The target was a HicB family antitoxin of a type II toxin-antitoxin system, from Hyphomicrobiales.

Target sequence: MRHFLAILEDAGPNHAVGVWFPDVPGCFSAGDTFDEALVNAREALASHLALLRSEGAALPSPRTIEELKRDSEVAGELKDYIVAAVDYDEAAISEAAE

Starting antibody Fv, numbered sequentially along each chain: VH: QVQLQQSGAELVRPGTSVKISCKASGYTFTNYTMGWVKQRPGHGLEWIGDIYPGKGSTNYNEKFKGKATLTADTSSSTAYMQLSSLTSEDSAVYFCATVTTTGDYWGQGTTLTVSS VL: DIQMTQSSSSFSVSLGDRTTITCKASEDVDYDVAWFQQKPGNAPRLLISGASYLQTGVPSRFSGSGSGKDYTLSITSLQTEDVATYYCQQYDSLPWTFGGGTKLEIK

Predicted complex (target, then binder):
Amino acid sequence: MRHFLAILEDAGPNHAVGVWFPDVPGCFSAGDTFDEALVNAREALASHLALLRSEGAALPSPRTIEELKRDSEVAGELKDYIVAAVDYDEAAISEAAE
Amino acid sequence: QVQLQQSGAELVRPGTSVKISCKASGYTFTNYTMGWVKQRPGHGLEWIGDIYPGKGSTNYNEKFKGKATLTADTSSSTAYMQLSSLTSEDSAVYFCATVTTTGDYWGQGTTLTVSS
Amino acid sequence: DIQMTQSSSSFSVSLGDRTTITCKASEDVDYDVAWFQQKPGNAPRLLISGASYLQTGVPSRFSGSGSGKDYTLSITSLQTEDVATYYCQQYDSLPWTFGGGTKLEIK
Repeated sequence: MRHFLAILEDAGPNHAVGVWFPDVPGCFSAGDTFDEALVNAREALASHLALLRSEGAALPSPRTIEELKRDSEVAGELKDYIVAAVDYDEAAISEAAE
Repeated sequence: QVQLQQSGAELVRPGTSVKISCKASGYTFTNYTMGWVKQRPGHGLEWIGDIYPGKGSTNYNEKFKGKATLTADTSSSTAYMQLSSLTSEDSAVYFCATVTTTGDYWGQGTTLTVSS
Repeated sequence: DIQMTQSSSSFSVSLGDRTTITCKASEDVDYDVAWFQQKPGNAPRLLISGASYLQTGVPSRFSGSGSGKDYTLSITSLQTEDVATYYCQQYDSLPWTFGGGTKLEIK
């Protein structure tokens, strides 16, 4: 099982928890709670990677937390928000691309 | 293999502008932030700023705001740094650099000489 | 801005010896320290990130340590190819800042 790091942004009361992936541009999810947002993030990641594969696009590769810390685009968010590892199933991605 | 190829050395007069290029290959250019670093003897290394080509978003060291302008052309996988209102203090070697999943990669450097 | 200070600008060192290079931050940088090696005419090469994480392809005679404001790069059994200038860098807060460099020379 492999994973991408995701950032979970809490926009405060009456707002969903937003999720984005530093290494998967264009892949987003959300939820009413952190747990719901994380569950939804697994499905969003799998769907996004399957779409990229089906279009013949290069799949992104995940960076480690230490590599992301050295990226100024991401470093601030890593300090300000919750970071989670979101697993994906490579076999399911290959199957969806059929 | 990741490669960052910078444009050649420049000899210019004070008060002019110069644009240094950094052409990327061997990785997805739009996915990784490209940084720029200045090196002068006696002043060490200074981080100028960086650009995320996927969005065109930038971060600048306050010291270089108004001096440096960072851009990227995603169709050619090339990052650019324009330096304006050049003075002798801008004489340096300038590097582009990026961090990918296969490591830390730097261009070969571009020497800028500003001479009156 | 966080200042990174390398107090020694140069050392002369014998082959095979152990040497250490120090770097002091003006503020706590929480292990967000990198060490770079640079030889004349070349770009810097990342040796260590996260204060102590040795990069792939870097010889094990290099190691890093430290915490808070005080960080060190150690080279055991110095080799001829280790003659270079070494820079520390903090990436705890923007702007990223570098130390002034420490040049190693062979006696």

Binding was never measured, and every structure and outcome below is a computational prediction.

The first mutant combined heavy-chain Y32W, D50N and Y52N. Y32 had rested against target R63, D50 had hydrogen-bonded to target S72, and Y52 had lain against target E73. The sequence containing these mutations was predicted to bind more loosely than the starting design, which was kept. W32 and N50 retained their partners, N52 added a hydrogen bond to E73, and light-chain W96 shifted from target A75 toward R70 and D71. These contacts did not explain the decline.

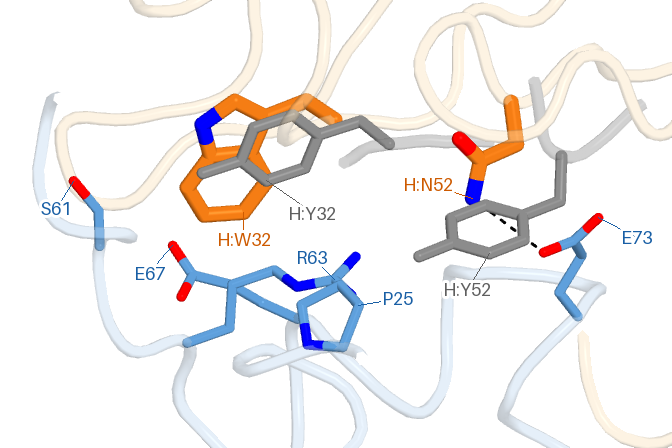
Heavy-chain Y32W and Y52N near target R63, E67 and E73, with old side chains in gray, new ones in orange and target residues in blue. Each close-up shows one of several predicted models, with close polar atoms joined by dashes; some don't hold up in repeat predictions, and the text doesn't count them.

Heavy-chain S57Y was tried with light-chain A34W and G50N. S57 had hydrogen-bonded to target E73, while A34 and G50 had only grazed target R70 and E66, respectively. This variant's predicted affinity sank far below that of the starting design. The antibody could not be placed reliably on the target. Each mutation enlarged a small residue at the interface, so crowding was a plausible cause, though no single site could be blamed.

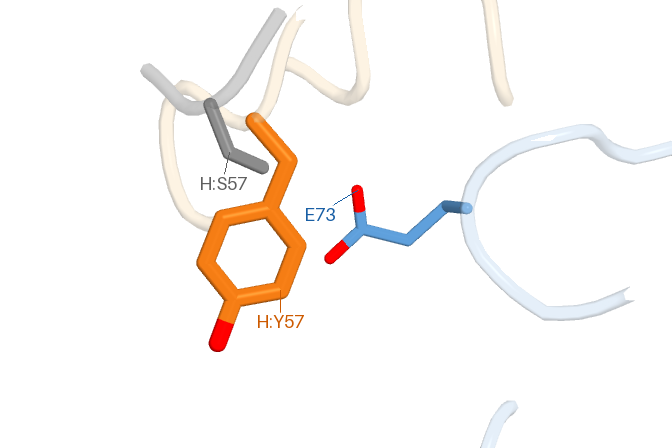
Heavy-chain S57Y beside target E73, overlaid on the earlier design's pose.

Heavy-chain D50S and Y52H were combined with light-chain G50S. D50 had bonded to target S72, Y52 had contacted target E73, and G50 had brushed target E66. Relative to the starting design, the mutations strengthened the modelled association, and this mutant became the best design so far. Heavy-chain S50 hydrogen-bonded to both S72 and E73, while H52 and light-chain S50 made only faint contact. Target E73 also gained packing from heavy-chain T33 and hydrogen bonds from heavy-chain N59, which let go of S72, but lost its salt bridge to heavy-chain K55. Replacing an acid with a small hydroxyl may have let the negatively charged E73 settle among these neighbors, although the mutations were not separated here.

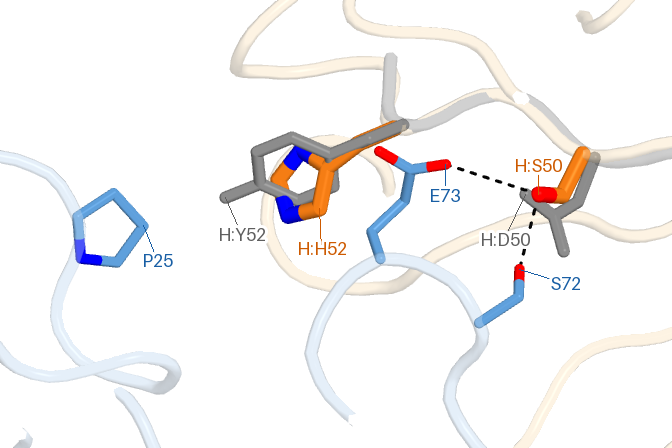
Heavy-chain D50S and Y52H with target P25, S72 and E73.

Light-chain S93M changed a CDR-L3 residue that had only skimmed target K79. Introducing it was predicted to leave binding about the same, and it was not retained. The methionine made equally little contact, suggesting that a longer, hydrophobic side chain found nothing to grip there.

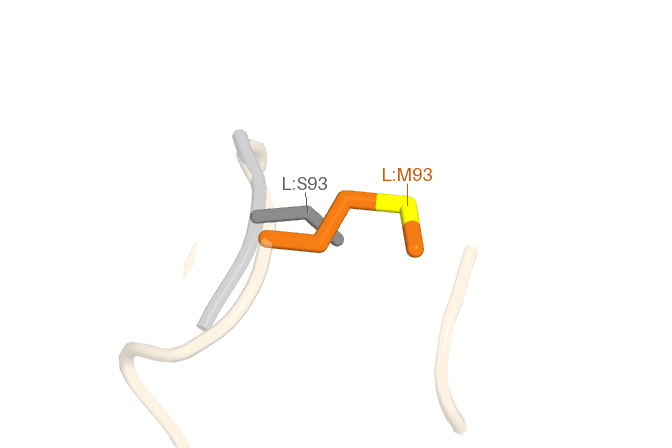
Light-chain S93M, with no target residue close enough to be drawn.

Heavy-chain T33K, K55H and T100D came next. T33 had hydrogen-bonded to target D71 and nestled against D71 and E73, K55 had no stable partner in this design, and T100 had lain at the fringe of target R63 and E67. The prediction was a far worse binder, and the mutant was dropped. No dependable model of the complex emerged. Despite the acidic neighbors, lysine may have been too long for the space around T33, or the new aspartate may have been repelled by E67.

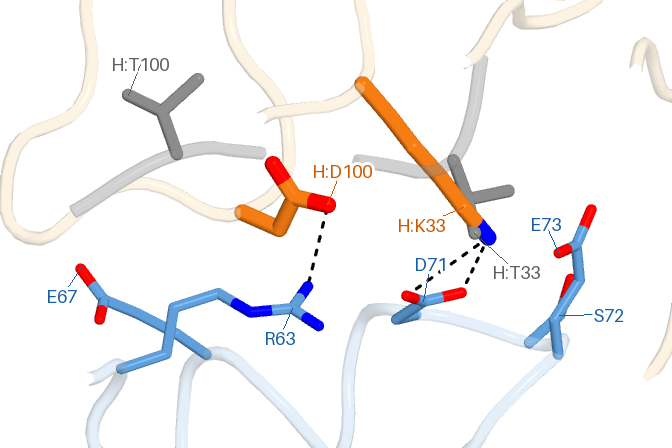
Heavy-chain T33K and T100D with target R63, E67, D71, S72 and E73.

Heavy-chain T33I was tested alone, replacing the threonine that bonded to target D71 and touched E73. The sequence containing it was predicted to bind more loosely than the best design so far and was set aside. Isoleucine still leaned on D71 but could not hydrogen-bond to it. Heavy-chain S50 and N59 also lost their bonds to E73, which instead met heavy-chain H52 and K55. The small, hydroxyl-bearing threonine therefore seemed to support the surrounding polar network as well as its own bond.

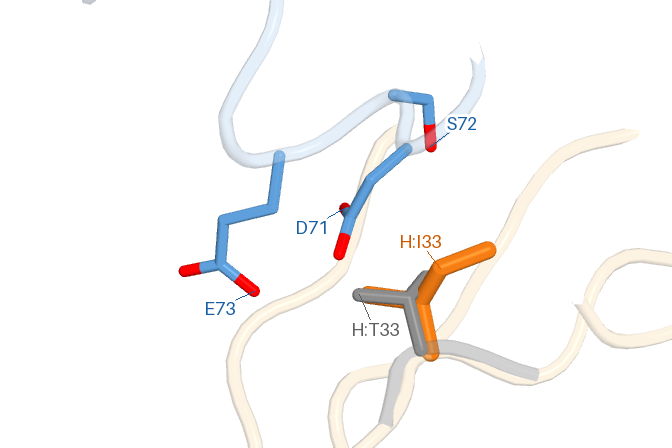
Heavy-chain T33I with target D71, S72 and E73.

Heavy-chain S50D, a return to the original residue, was paired with heavy-chain D104M. S50 had bonded to target S72 and E73, and D104 had formed a salt bridge with target R70. The variant's computed affinity fell below that of the best design so far, so neither mutation was kept. D50 bonded only to S72, and heavy-chain T33 and N59 lost hold of E73, much as in the starting design. M104 hardly reached R70, which picked up a hydrogen bond from light-chain Q89. Either the acid beside E73 or the loss of R70's charged partner could have been responsible.

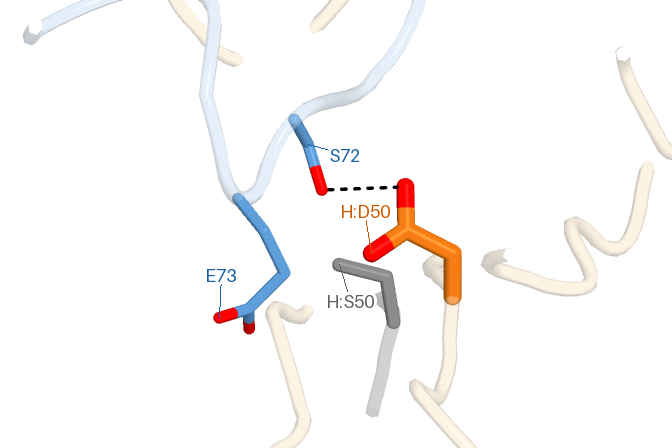
Heavy-chain S50D with target S72 and E73.

Light-chain D92Q replaced a residue that had held target K79 through a salt bridge and a backbone hydrogen bond. Relative to the best design so far, it did not appreciably alter the predicted association, and D92 stayed. Glutamine preserved the backbone bond and gave up the salt bridge, while heavy-chain H52 moved against target E73. The charge pair apparently contributed little, as is common for salt bridges exposed to water.

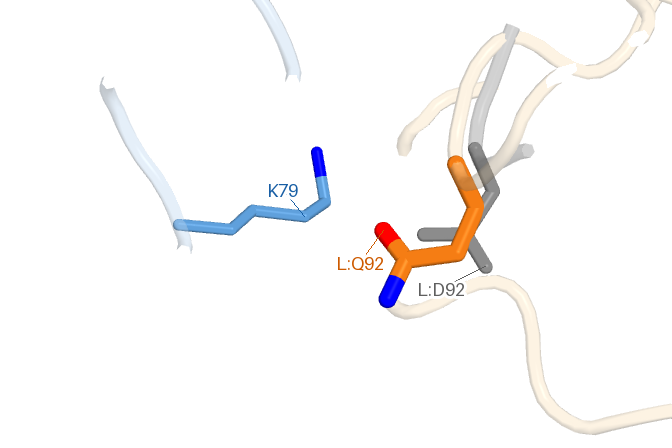
Light-chain D92Q beside target K79.

Heavy-chain V99D altered a CDR-H3 residue that had sat against target E67 and R70, with a backbone hydrogen bond to target R63. Introducing it raised predicted binding, making this the best design so far. D99 traded those contacts for a salt bridge with R70, and heavy-chain H52 drew closer to target E73. The gain belonged to this one mutation, probably because a carboxylate complemented the arginine's positive charge in a way valine could not.

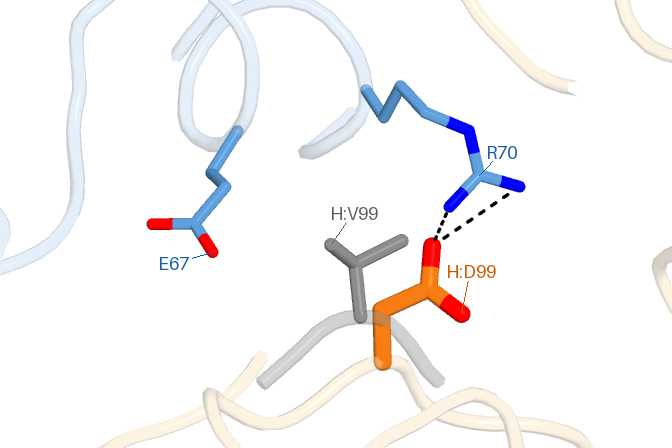
Heavy-chain V99D with target E67 and R70.

Heavy-chain D104N was then combined with light-chain D92E. With D99 in place, D104 had only marginal contact with target R70, and D92 had kept just its backbone bond to target K79. The result was a better predicted binder, and both mutations were carried forward. The longer E92 restored the salt bridge to K79. N104 remained peripheral, while heavy-chain D99 fitted more closely against R70 and light-chain L46 lost contact with it. Neutralizing a redundant acid near D99 may have helped, as may glutamate's reach, although D92Q had suggested that charge there mattered little.

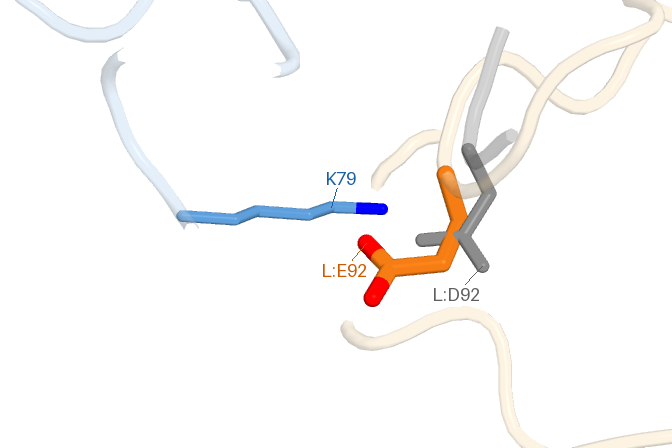
Light-chain D92E beside target K79.

Light-chain Y91K replaced a CDR-L3 ring that had lain against target K69 and R70. The sequence containing it was predicted to bind far more loosely and was discarded. It yielded no trustworthy binding arrangement. An aromatic ring suits the long side chains of lysine and arginine, so the mutation probably both removed useful packing and brought like charges together.

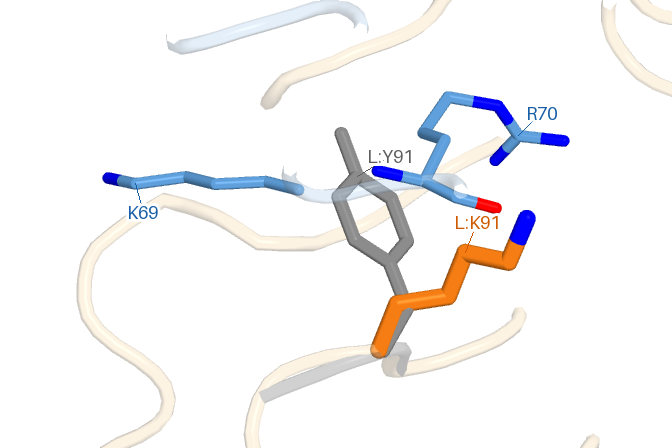
Light-chain Y91K with target K69 and R70, overlaid on the earlier design's pose.

Heavy-chain S50T added a methyl group to the serine that bonded to target S72 and E73. The variant's predicted affinity dropped below that of the best design so far, and serine was kept. T50 bonded only to S72. Heavy-chain T33 lost its bond to target D71 and its contact with E73, and heavy-chain K55 released the E73 backbone. A hydroxyl alone was evidently not enough, and the site seemed too tight for a branched residue.

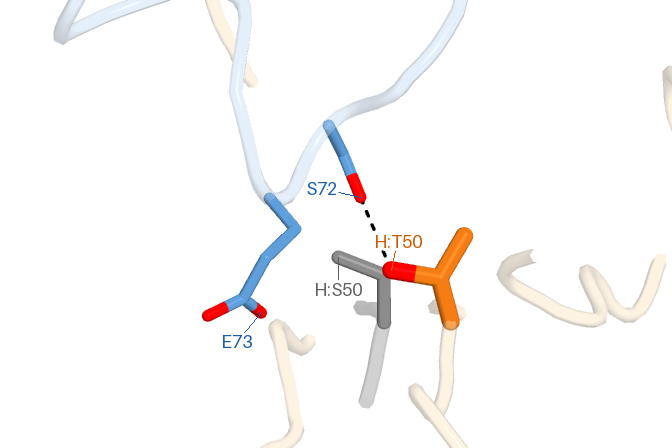
Heavy-chain S50T with target S72 and E73.

Heavy-chain N59H changed a residue that had both packed against and hydrogen-bonded to target E73. Relative to the best design so far, it left the modelled association roughly level and was not adopted. H59 kept only the packing, and heavy-chain T33 and S50 also lost contact with E73. Heavy-chain K55, however, switched from the backbone of E73 to a salt bridge with its side chain, which may have compensated.

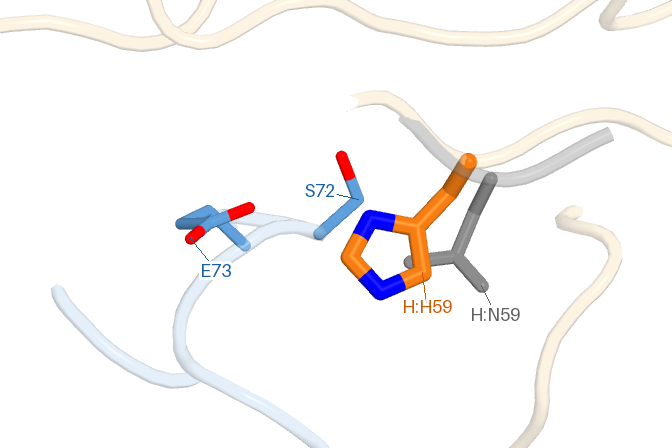
Heavy-chain N59H with target S72 and E73.

Heavy-chain Y32A and K55D were made together. Y32 had rested against target R63, while K55 had bonded to the backbone of target E73 and formed a salt bridge with target E77. Introducing the pair lowered predicted binding sharply, and neither was retained. The complex could not be modelled with confidence. Alanine removed the ring beside R63 and aspartate put a negative charge near acidic residues, so either could have been at fault.

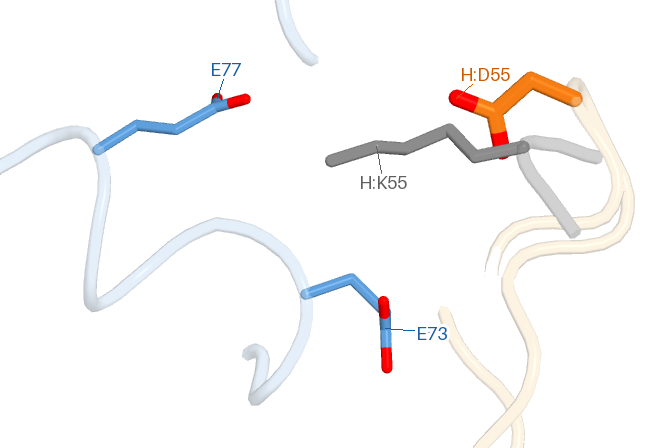
Heavy-chain K55D with target E73 and E77.

Heavy-chain N31W, S57D and T101L formed the next mutant. N31 had lightly touched target P25, P60 and R63, S57 had hydrogen-bonded to target E73, and T101 had contacted R63. The prediction was a much worse binder, and the best design so far was unchanged. W31 spread across target P25, A58, L59 and P60, but L101 found no lasting contact and D57 placed its negative charge beside E73. Heavy-chain S50 lost its bond to E73, and heavy-chain K55 left target E77 to pair with E73. Repulsion and lost contacts probably outweighed whatever the tryptophan added.

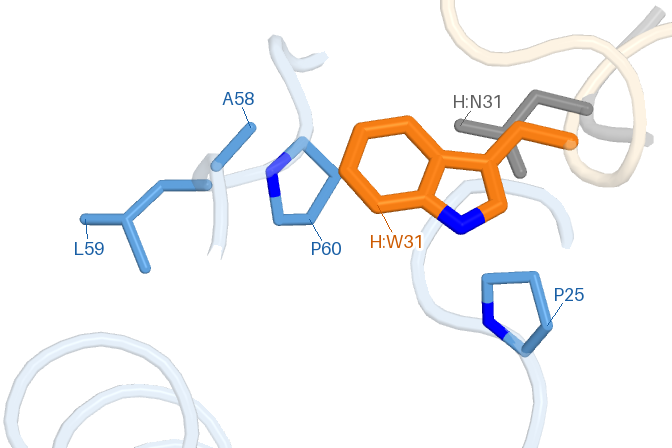
Heavy-chain N31W with target P25, A58, L59 and P60.

The best design overall carried heavy-chain D50S, Y52H, V99D and D104N with light-chain G50S and D92E. It had a confidently modelled interface and was predicted to bind far better than the starting design.

Final sequence: VH: QVQLQQSGAELVRPGTSVKISCKASGYTFTNYTMGWVKQRPGHGLEWIGSIHPGKGSTNYNEKFKGKATLTADTSSSTAYMQLSSLTSEDSAVYFCATDTTTGNYWGQGTTLTVSS VL: DIQMTQSSSSFSVSLGDRTTITCKASEDVDYDVAWFQQKPGNAPRLLISSASYLQTGVPSRFSGSGSGKDYTLSITSLQTEDVATYYCQQYESLPWTFGGGTKLEIK

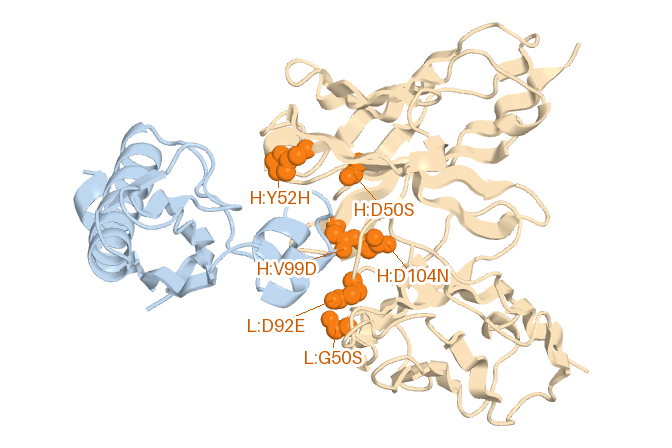
The whole final complex, with the target in pale blue, the antibody in pale orange and the side chains that differ from the start as orange spheres.

For this target, the predictions favored compact polar residues around its D71, S72 and E73 loop: threonine at heavy-chain 33 and serine at heavy-chain 50, supported by heavy-chain H52, S57 and N59, with histidine tolerated at 59. The target's basic residues were best met by aspartate at heavy-chain 99 for R70 and tyrosine at light-chain 91 for K69 and R70. The favored design also kept heavy-chain Y32 and T101 against target R63, heavy-chain K55 paired with target E77, light-chain D32 paired with target K69, and light-chain W96 against target S72 and A75. Heavy-chain N104 and light-chain E92 were favored as a pair, while light-chain 92 and 93 each accepted a neutral substitution with little effect.

The predictions argued against lysine at light-chain 91, a hydrophobic replacement for heavy-chain T33, and even a little extra bulk at heavy-chain 50. Acids near target E73, at heavy-chain 50, 55 or 57, were also disfavored, though that evidence came only from combined mutations.